Engineer: What is the target?

Analyst: A DUF5331 domain-containing protein from cyanobacteria, possibly just one domain of it. The site is a largely helical surface, with hydrophobic side chains among charged ones and loops alongside.

Engineer: The target sequence is: MAFFDNFTASIRQKWLDYFQANKAWLLLQMEVKSNKTPDGGRRPASALILGVVNALEPKLGNLMVPFFKLNADEDALVDVLGLNFDPERELNPNGETPAIASPGQPTGVSRLLPDGEDDL

The starting binder, a nanobody numbered sequentially along its chain, is: EVQLVESGGGLVQPGGSLRLSCAASGVNIKYKPVGWFRQAPGKGREFVATHLRTPSGIRTNYADSVKGRFTISRDNAGNSVYLQMNSLRAEDTAVYYCLFLYINFGDDLTVKEYWGQGTQVTVSS

Computed backbone of the complex, before any changes:
């Protein structure tokens, strides 16, 4: 299973563009409620991210209903979509390019992809 | 041909235990979202449990009515899914269905549900 392909790369870029354009109020909202990211950064709440990306990419509606029928939490869906990262770090690497969330995501789930032919 | 086959249902007394199995064939479900639903007589299908592998790790979730009593798991190869049901109650009587989601993130997002035929669990008082 490939977690990162053309579709999720497109969604990631749309989310980053939205975050950059709306940074002023999103940072204020994140002072009230934010999620920690695996690299120790922070991001907006999952419901906010999912609402934005579904509006920017309506085809995600095809996933939303069957995914939430499984009663999976919204944090899990953000993770599956490859959006569980700190957008500020991605947009502003602070003059250095340390081990930021690059295209080679941590391999905890593993690029040892499924034995079958199908993606997620 | 893609198939899901449930087994392990049966008749059990209140307080007893059963282990349901769901075997997939014709597809590898290792990284696909999987879950269990149940349907009692005269009621709609209701969520029971889900098992999901994500980049950040394994996540499970349970309906409130079964938390602490039921446990969902997969075998090492990931193509069989289990539901361990402990402390069974009369209200757990239902047909239990497993399912997985096929999600293809290619050029077009494809999402399809695959369901098993169900296995009967009866908890007699």
């Amino acid at each position: 299973m490939a977690f990162f392909d053309n579709f999720t790369a497109s969604i990631r870029q749309k989310w980053l563009d939205y975050f950059q354009a709306n940074k002023a109020w999103l940072l204020l909202q994140m002072e009230v409620k934010s999620n920690k990211t695996p690299d120790g950064g922070r991001r907006p709440a999952s419901a906010l991210i999912l609402g934005v990306v579904n509006a920017l990419e309506p085809k995600l509606g095809n996933l939303m209903v069957p995914f939430f029928k499984l009663n999976a939490d919204e944090d899990a869906l953000v993770d599956v979509l490859g959006l569980n990262f700190d957008p500020e770090r991605e947009l502003n690497p602070n003059g250095e390019t340390p081990a930021i969330a690059s295209p080679g995501q941590p391999t905890g789930v593993s690029r040892l992809l499924p034995d079958g032919e199908d993606d997620l | 041909e893609v198939q899901l086959v449930e087994s392990g249902g049966g008749l059990v007394q209140p307080g007893g235990s059963l282990r349901l199995s769901c075997a997939a064939s014709g597809v590898n479900i290792k990284y696909k979202p999987v879950g269990w639903f149940r349907q009692a007589p005269g009621k709609g299908r209701e969520f029971v449990a889900t098992h999901l592998r994500t980049p950040s790790g394994i996540r499970t979730n349970y309906a409130d009515s079964v938390k602490g009593r039921f446990t969902i798991s997969r075998d090492n190869a990931g193509n069989s899914v289990y539901l361990q049901m402990n402390s069974l109650r009369a209200e757990d009587t239902a047909v239990y269905y497993c399912l997985f989601l096929y999600i293809n993130f290619g050029d077009d997002l494809t999402v399809k549900e695959y369901w098993g035929q169900g296995t009967q669990v009866t908890v007699s008082s």

Analyst: Every structure and binding effect we discuss is computed, and none is measured in a laboratory. Each variant is compared with its parent, the best design so far.

Engineer: What happens with K32E in CDR1 and I103L in CDR3?

Analyst: The pair is predicted to be tolerated, with no real change, so the parent stays. Binder position 32 has no steady contact with either charge, and Leu103 rests against target Leu63 as isoleucine does. The pose shifts, but the swap conserves hydrophobic packing.

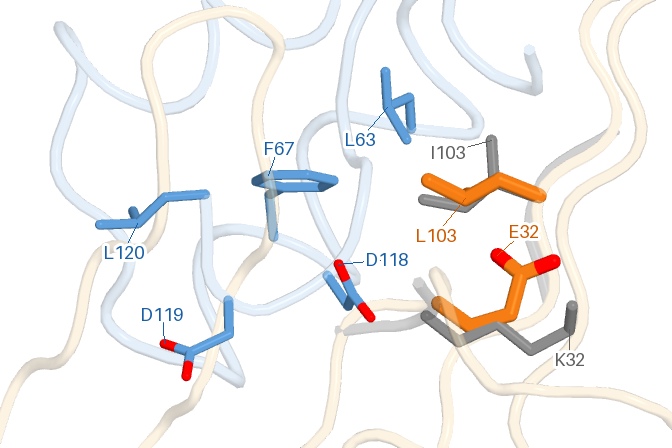
I103L and K32E with target Leu63 and Phe67, showing old side chains in gray, new ones in orange and target residues in blue. Only one of the repeated predictions is pictured each time, with dashes for its possible hydrogen bonds; the text follows the consensus of the predictions, so the two can differ.

Engineer: And L101P with G106S, both in CDR3?

Analyst: That is a poorer predicted binder. Binder Leu101 lies against target Pro66, Phe67 and Leu70, whereas proline misses Phe67, perhaps for lack of reach. Position 106 only grazes the target either way. The pose moves, and binder Phe105 loses target Thr8, Val80 and Leu81.

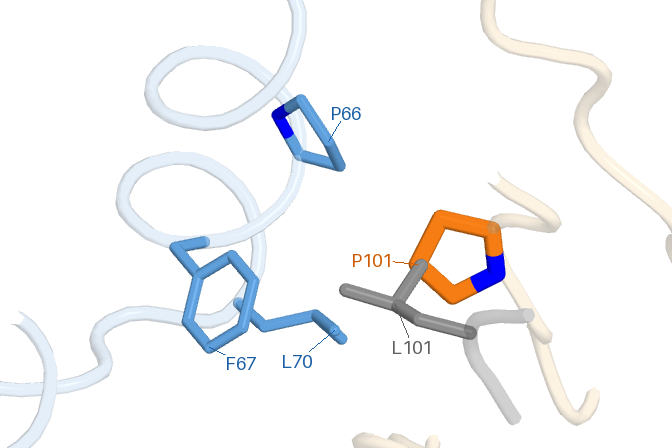
L101P with target Pro66, Phe67 and Leu70.

Engineer: What about T54N in CDR2 with I103F?

Analyst: They are predicted to be damaging. Phe103 adds target Phe4 and Phe67 to its Leu63 contact, but Asn54 gives up threonine's hydrogen bond to target Asp79. In the shifted pose, binder Ser56 also loses its backbone bond to Asp79. The extra hydrophobic contact apparently fails to compensate.

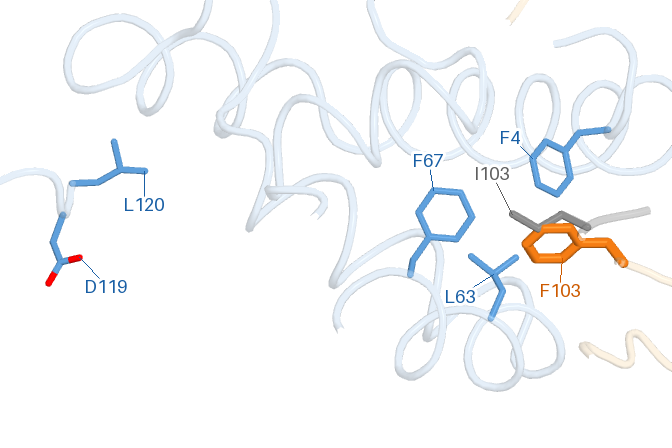
I103F with target Phe4, Leu63 and Phe67.

Engineer: How do R53N in CDR2 and L99Y in CDR3 fare?

Analyst: This variant is a better predicted binder and becomes the parent. Arg53 only brushes target Phe3, and Asn53 has no steady partner. Tyr99 keeps leucine's contact with target Leu70, possibly covering it better with its ring. Binder Thr54 gains target Val80, and binder Gly106 gains a backbone hydrogen bond with target Asn6. Neither edit can take sole credit.

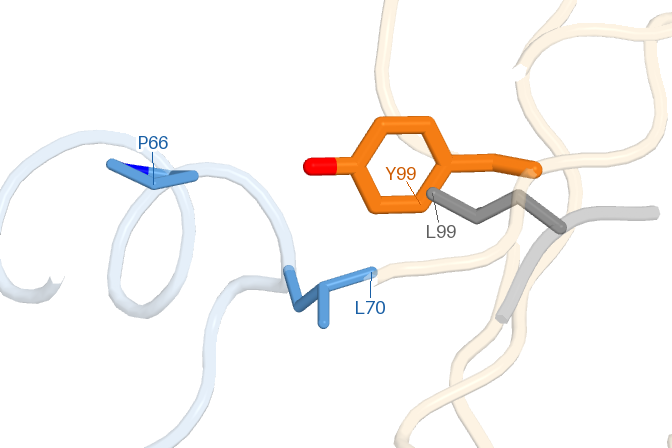
L99Y with target Pro66 and Leu70.

Engineer: Suppose Y99L is combined with I103L?

Analyst: The predicted effect is damaging. The two leucines still meet target Leu70 and Leu63, respectively, but binder Thr54 loses target Val80 and binder Phe105 loses target Asp5. Since I103L appears in an earlier tolerated pair, I suspect the loss of tyrosine, though this doesn't isolate it.

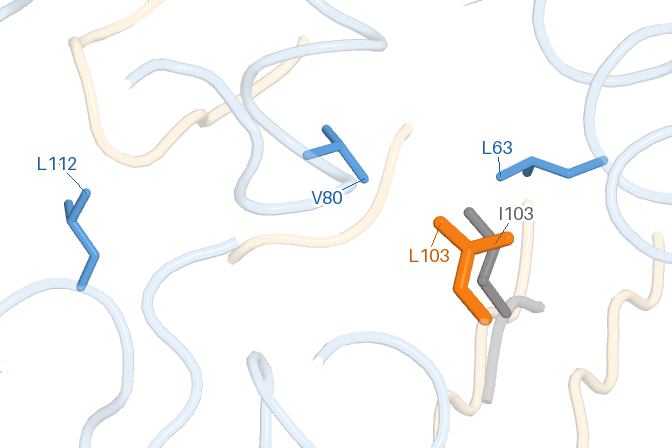
I103L with target Leu63, Val80 and Leu112.

Engineer: What comes of P33E in CDR1 with L101T?

Analyst: A far poorer predicted binder. In the parent, Pro33 touches target Leu70, and Leu101 covers target Pro66, Phe67 and Leu70. The variant has no reliable pose, so its contacts are unknown. A charge and a small polar side chain plausibly suit this hydrophobic patch badly.

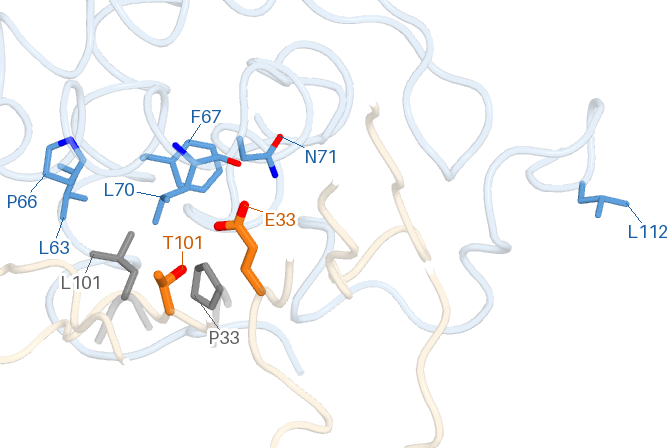
L101T and P33E with target Pro66, Phe67 and Leu70.

Engineer: And Y31N in CDR1 with F105G?

Analyst: Together they are predicted to be damaging. Tyr31 has no steady contact in this parent, and asparagine merely skims target Met1 and Phe3. Phe105, however, nestles among target Asp5, Phe7, Thr8, Leu63, Val80 and Leu81. Glycine keeps the backbone hydrogen bond with Phe7 but none of that packing, which is the likelier cost.

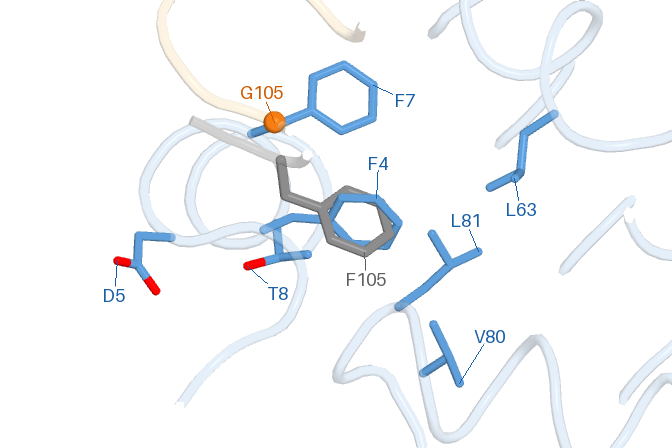
F105G with target Asp5, Phe7, Thr8, Leu63, Val80 and Leu81.

Engineer: How about L101N with G106P?

Analyst: The predicted damage is large. Polar Asn101 keeps target Pro66 but loses Phe67 and Leu70. Pro106 loses glycine's backbone hydrogen bonds with target Asn6 and Phe7; proline has no amide hydrogen to donate and restricts the loop's shape. The pose shifts, and either edit could be responsible.

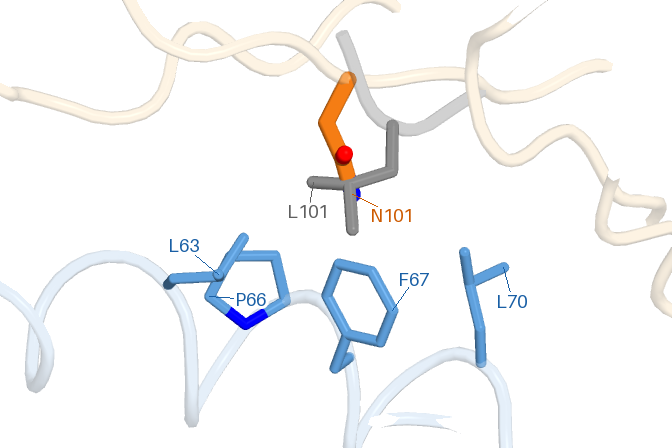
L101N with target Leu63, Pro66, Phe67 and Leu70.

Engineer: What do G106K and T110I do in CDR3?

Analyst: They are predicted to be advantageous, making this the new parent. Glycine's backbone bonds with target Asn6 and Phe7, while lysine's concentrates on Asn6, and neighbouring Phe105 gains a backbone bond there too. Position 110 has no steady contact before or after. Lysine forms no salt bridge, so the benefit may come from loop shape, to which either edit could contribute.

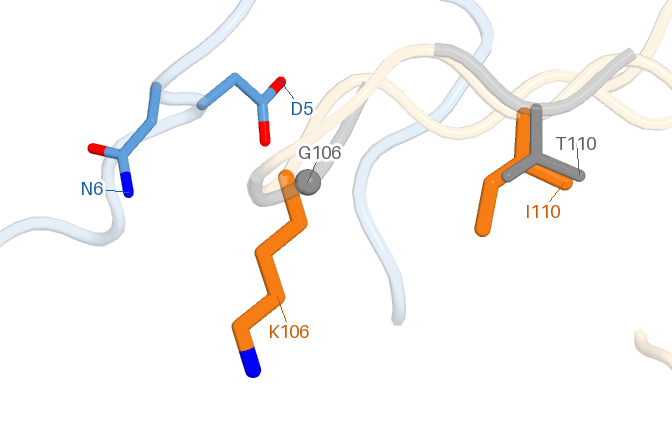
G106K and T110I with target Asp5 and Asn6.

Engineer: What about K32Y with L109V, in CDR1 and CDR3?

Analyst: That variant is a much poorer predicted binder. In this parent, Lys32 touches target Leu113 and forms a salt bridge with Asp115; uncharged tyrosine trades both for target Phe3. Leu109 meets target Phe7 and Leu60, while the shorter valine meets Phe7 and Lys59. Binder Phe105 also loses its backbone bonds with target Asn6 and Phe7, suggesting a disturbed loop.

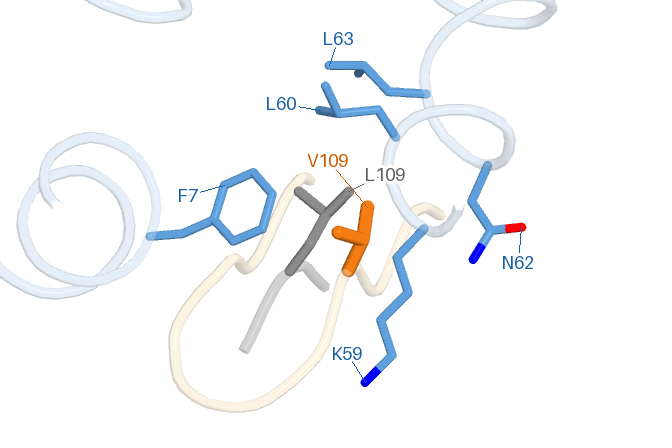
L109V with target Phe7, Lys59 and Leu60.

Engineer: And F105I with L109H?

Analyst: These are predicted to be strongly damaging. Ile105 retains only target Phe7 from the ring's broad set of partners, and its backbone bonds disappear. The more polar His109 keeps Phe7 but loses target Leu60. As the pose shifts, binder Asp107 loses its hydrogen bond to target Asn6, and Lys106 its backbone pairing there.

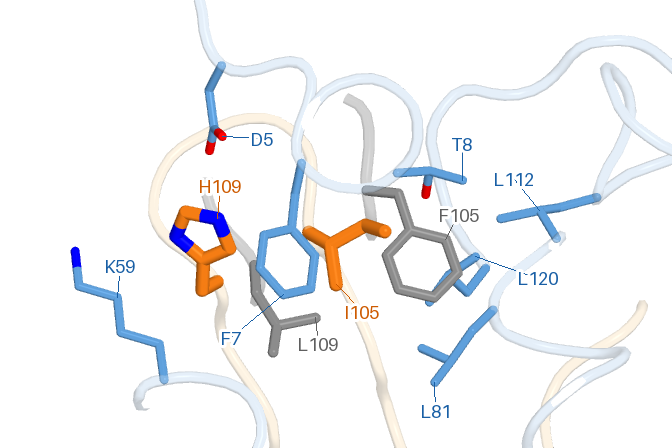
F105I and L109H with target Asp5, Phe7, Thr8, Lys59 and Leu81.

Engineer: How does T50I in CDR2 fare with L109W?

Analyst: Predicted binding is far poorer. Ile50 touches target Leu70 just as threonine does. Trp109 leaves target Phe7 and Leu60 for Glu57 and Lys59, perhaps because it cannot fit where leucine sits. The pose changes, separating binder Leu101 from Leu70, and binder Arg59 swaps its salt bridge from target Asp73 to Asp79.

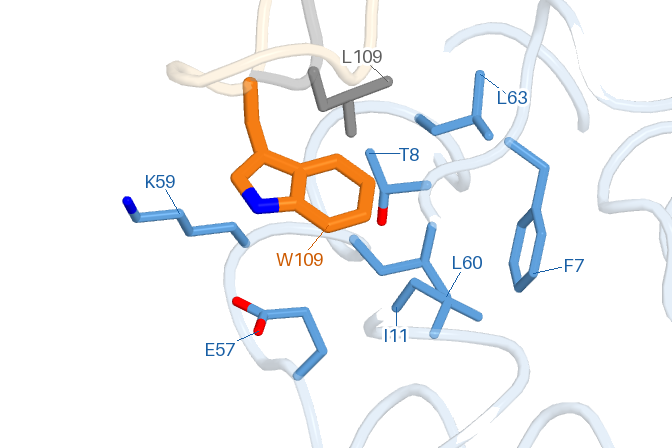
L109W with target Phe7, Glu57, Lys59 and Leu60.

Engineer: What happens with P55V in CDR2 and F105V?

Analyst: Heavy damage is predicted. Pro55 lies against target Asp79 and Ser110, whereas Val55 meets Arg111 instead. Val105 touches only target Phe7 and lacks the parent's backbone bonds. Being hydrophobic seems insufficient here without the ring's size and shape.

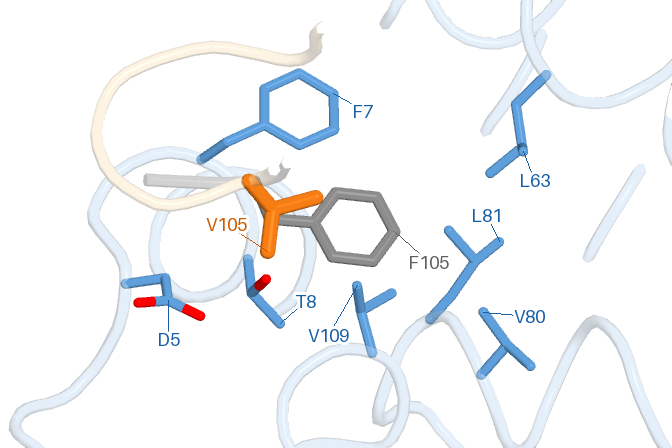
F105V with target Phe7, Thr8, Leu63, Val80 and Leu81.

Engineer: And N104L with V111H, both in CDR3?

Analyst: The pair gives a far poorer predicted binder. Asn104 barely reaches target Leu113, and leucine finds no steady partner. Val111 rests on target Asn62 and Leu63, but the larger, more polar histidine keeps only Asn62. Binder Phe105 also loses its backbone bond with target Asn6. These modest changes don't fully explain so large a drop.

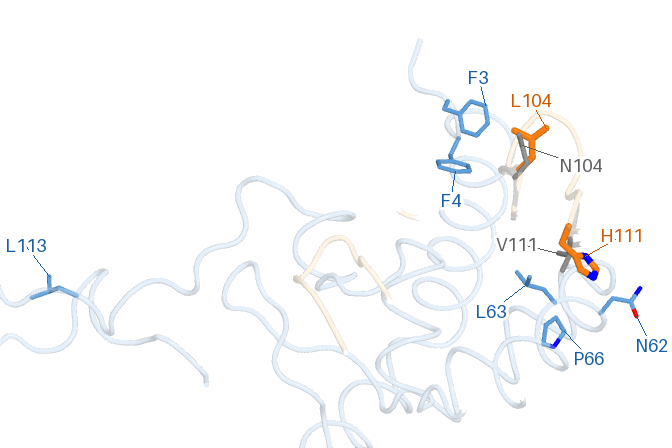
V111H and N104L with target Asn62, Leu63 and Leu113.

Engineer: What about P55H with F105L?

Analyst: They are predicted to be damaging, so the parent stays. His55 exchanges target Asp79 and Ser110 for Arg111 and Leu112. Leu105 keeps only target Phe7, again failing to match the ring. The drop is smaller than with isoleucine or valine, whose branching near the backbone may suit the loop less, but the accompanying edits differ.

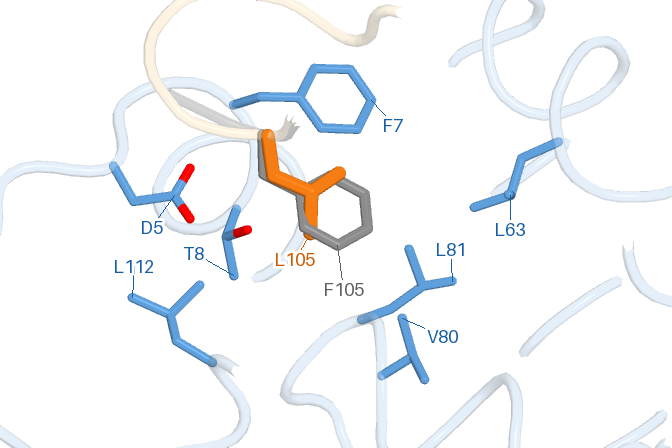
F105L with target Phe7, Thr8, Leu63, Val80 and Leu81.

Engineer: Which design is best overall?

Analyst: The one carrying R53N, L99Y, G106K and T110I. It is a far better predicted binder than the start, with a confidently modelled interface.

Its sequence is: EVQLVESGGGLVQPGGSLRLSCAASGVNIKYKPVGWFRQAPGKGREFVATHLNTPSGIRTNYADSVKGRFTISRDNAGNSVYLQMNSLRAEDTAVYYCYFLYINFKDDLIVKEYWGQGTQVTVSS

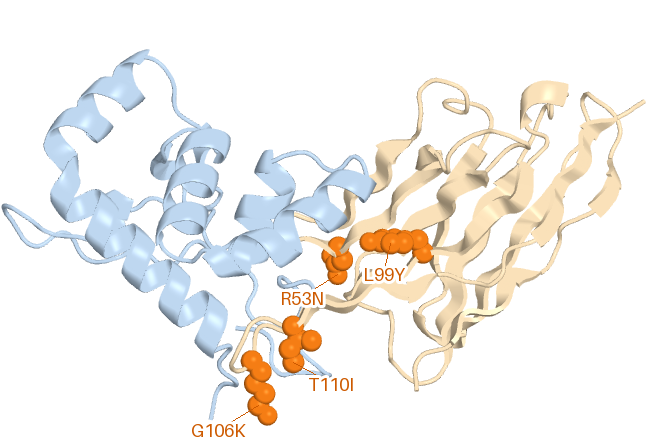
The final complex, with the target in pale blue, the binder in pale orange and side chains that differ from the start as orange spheres.

Engineer: So what does this target want from a binder?

Analyst: The predictions favor well-fitted hydrophobic side chains, mostly from CDR3. That means phenylalanine at 105 among target Phe7, Leu63, Val80 and Leu81, and leucine at 101 over target Pro66, Phe67 and Leu70. They also favor leucine at 109 against target Phe7 and Leu60, aliphatic residues at 103 and 111 on target Leu63, and probably tyrosine at 99 on target Leu70, which framework Phe37 and Phe47 also cover.

Polar contacts surround that core. Binder residues 105 to 107 hydrogen-bond with target Asn6, and binder Thr54 and Ser56 with target Asp79. Binder Lys32, Arg59, Asp108 and Glu113 pair with target Asp115, Asp73, Lys59 and Lys69, respectively.

The predictions argue against losing the ring at 105, shortening or adding polarity at 101, resizing 109, placing proline at 106, or disrupting the contacts with target Asp79. Because the edits come in pairs, each of these preferences remains an inference.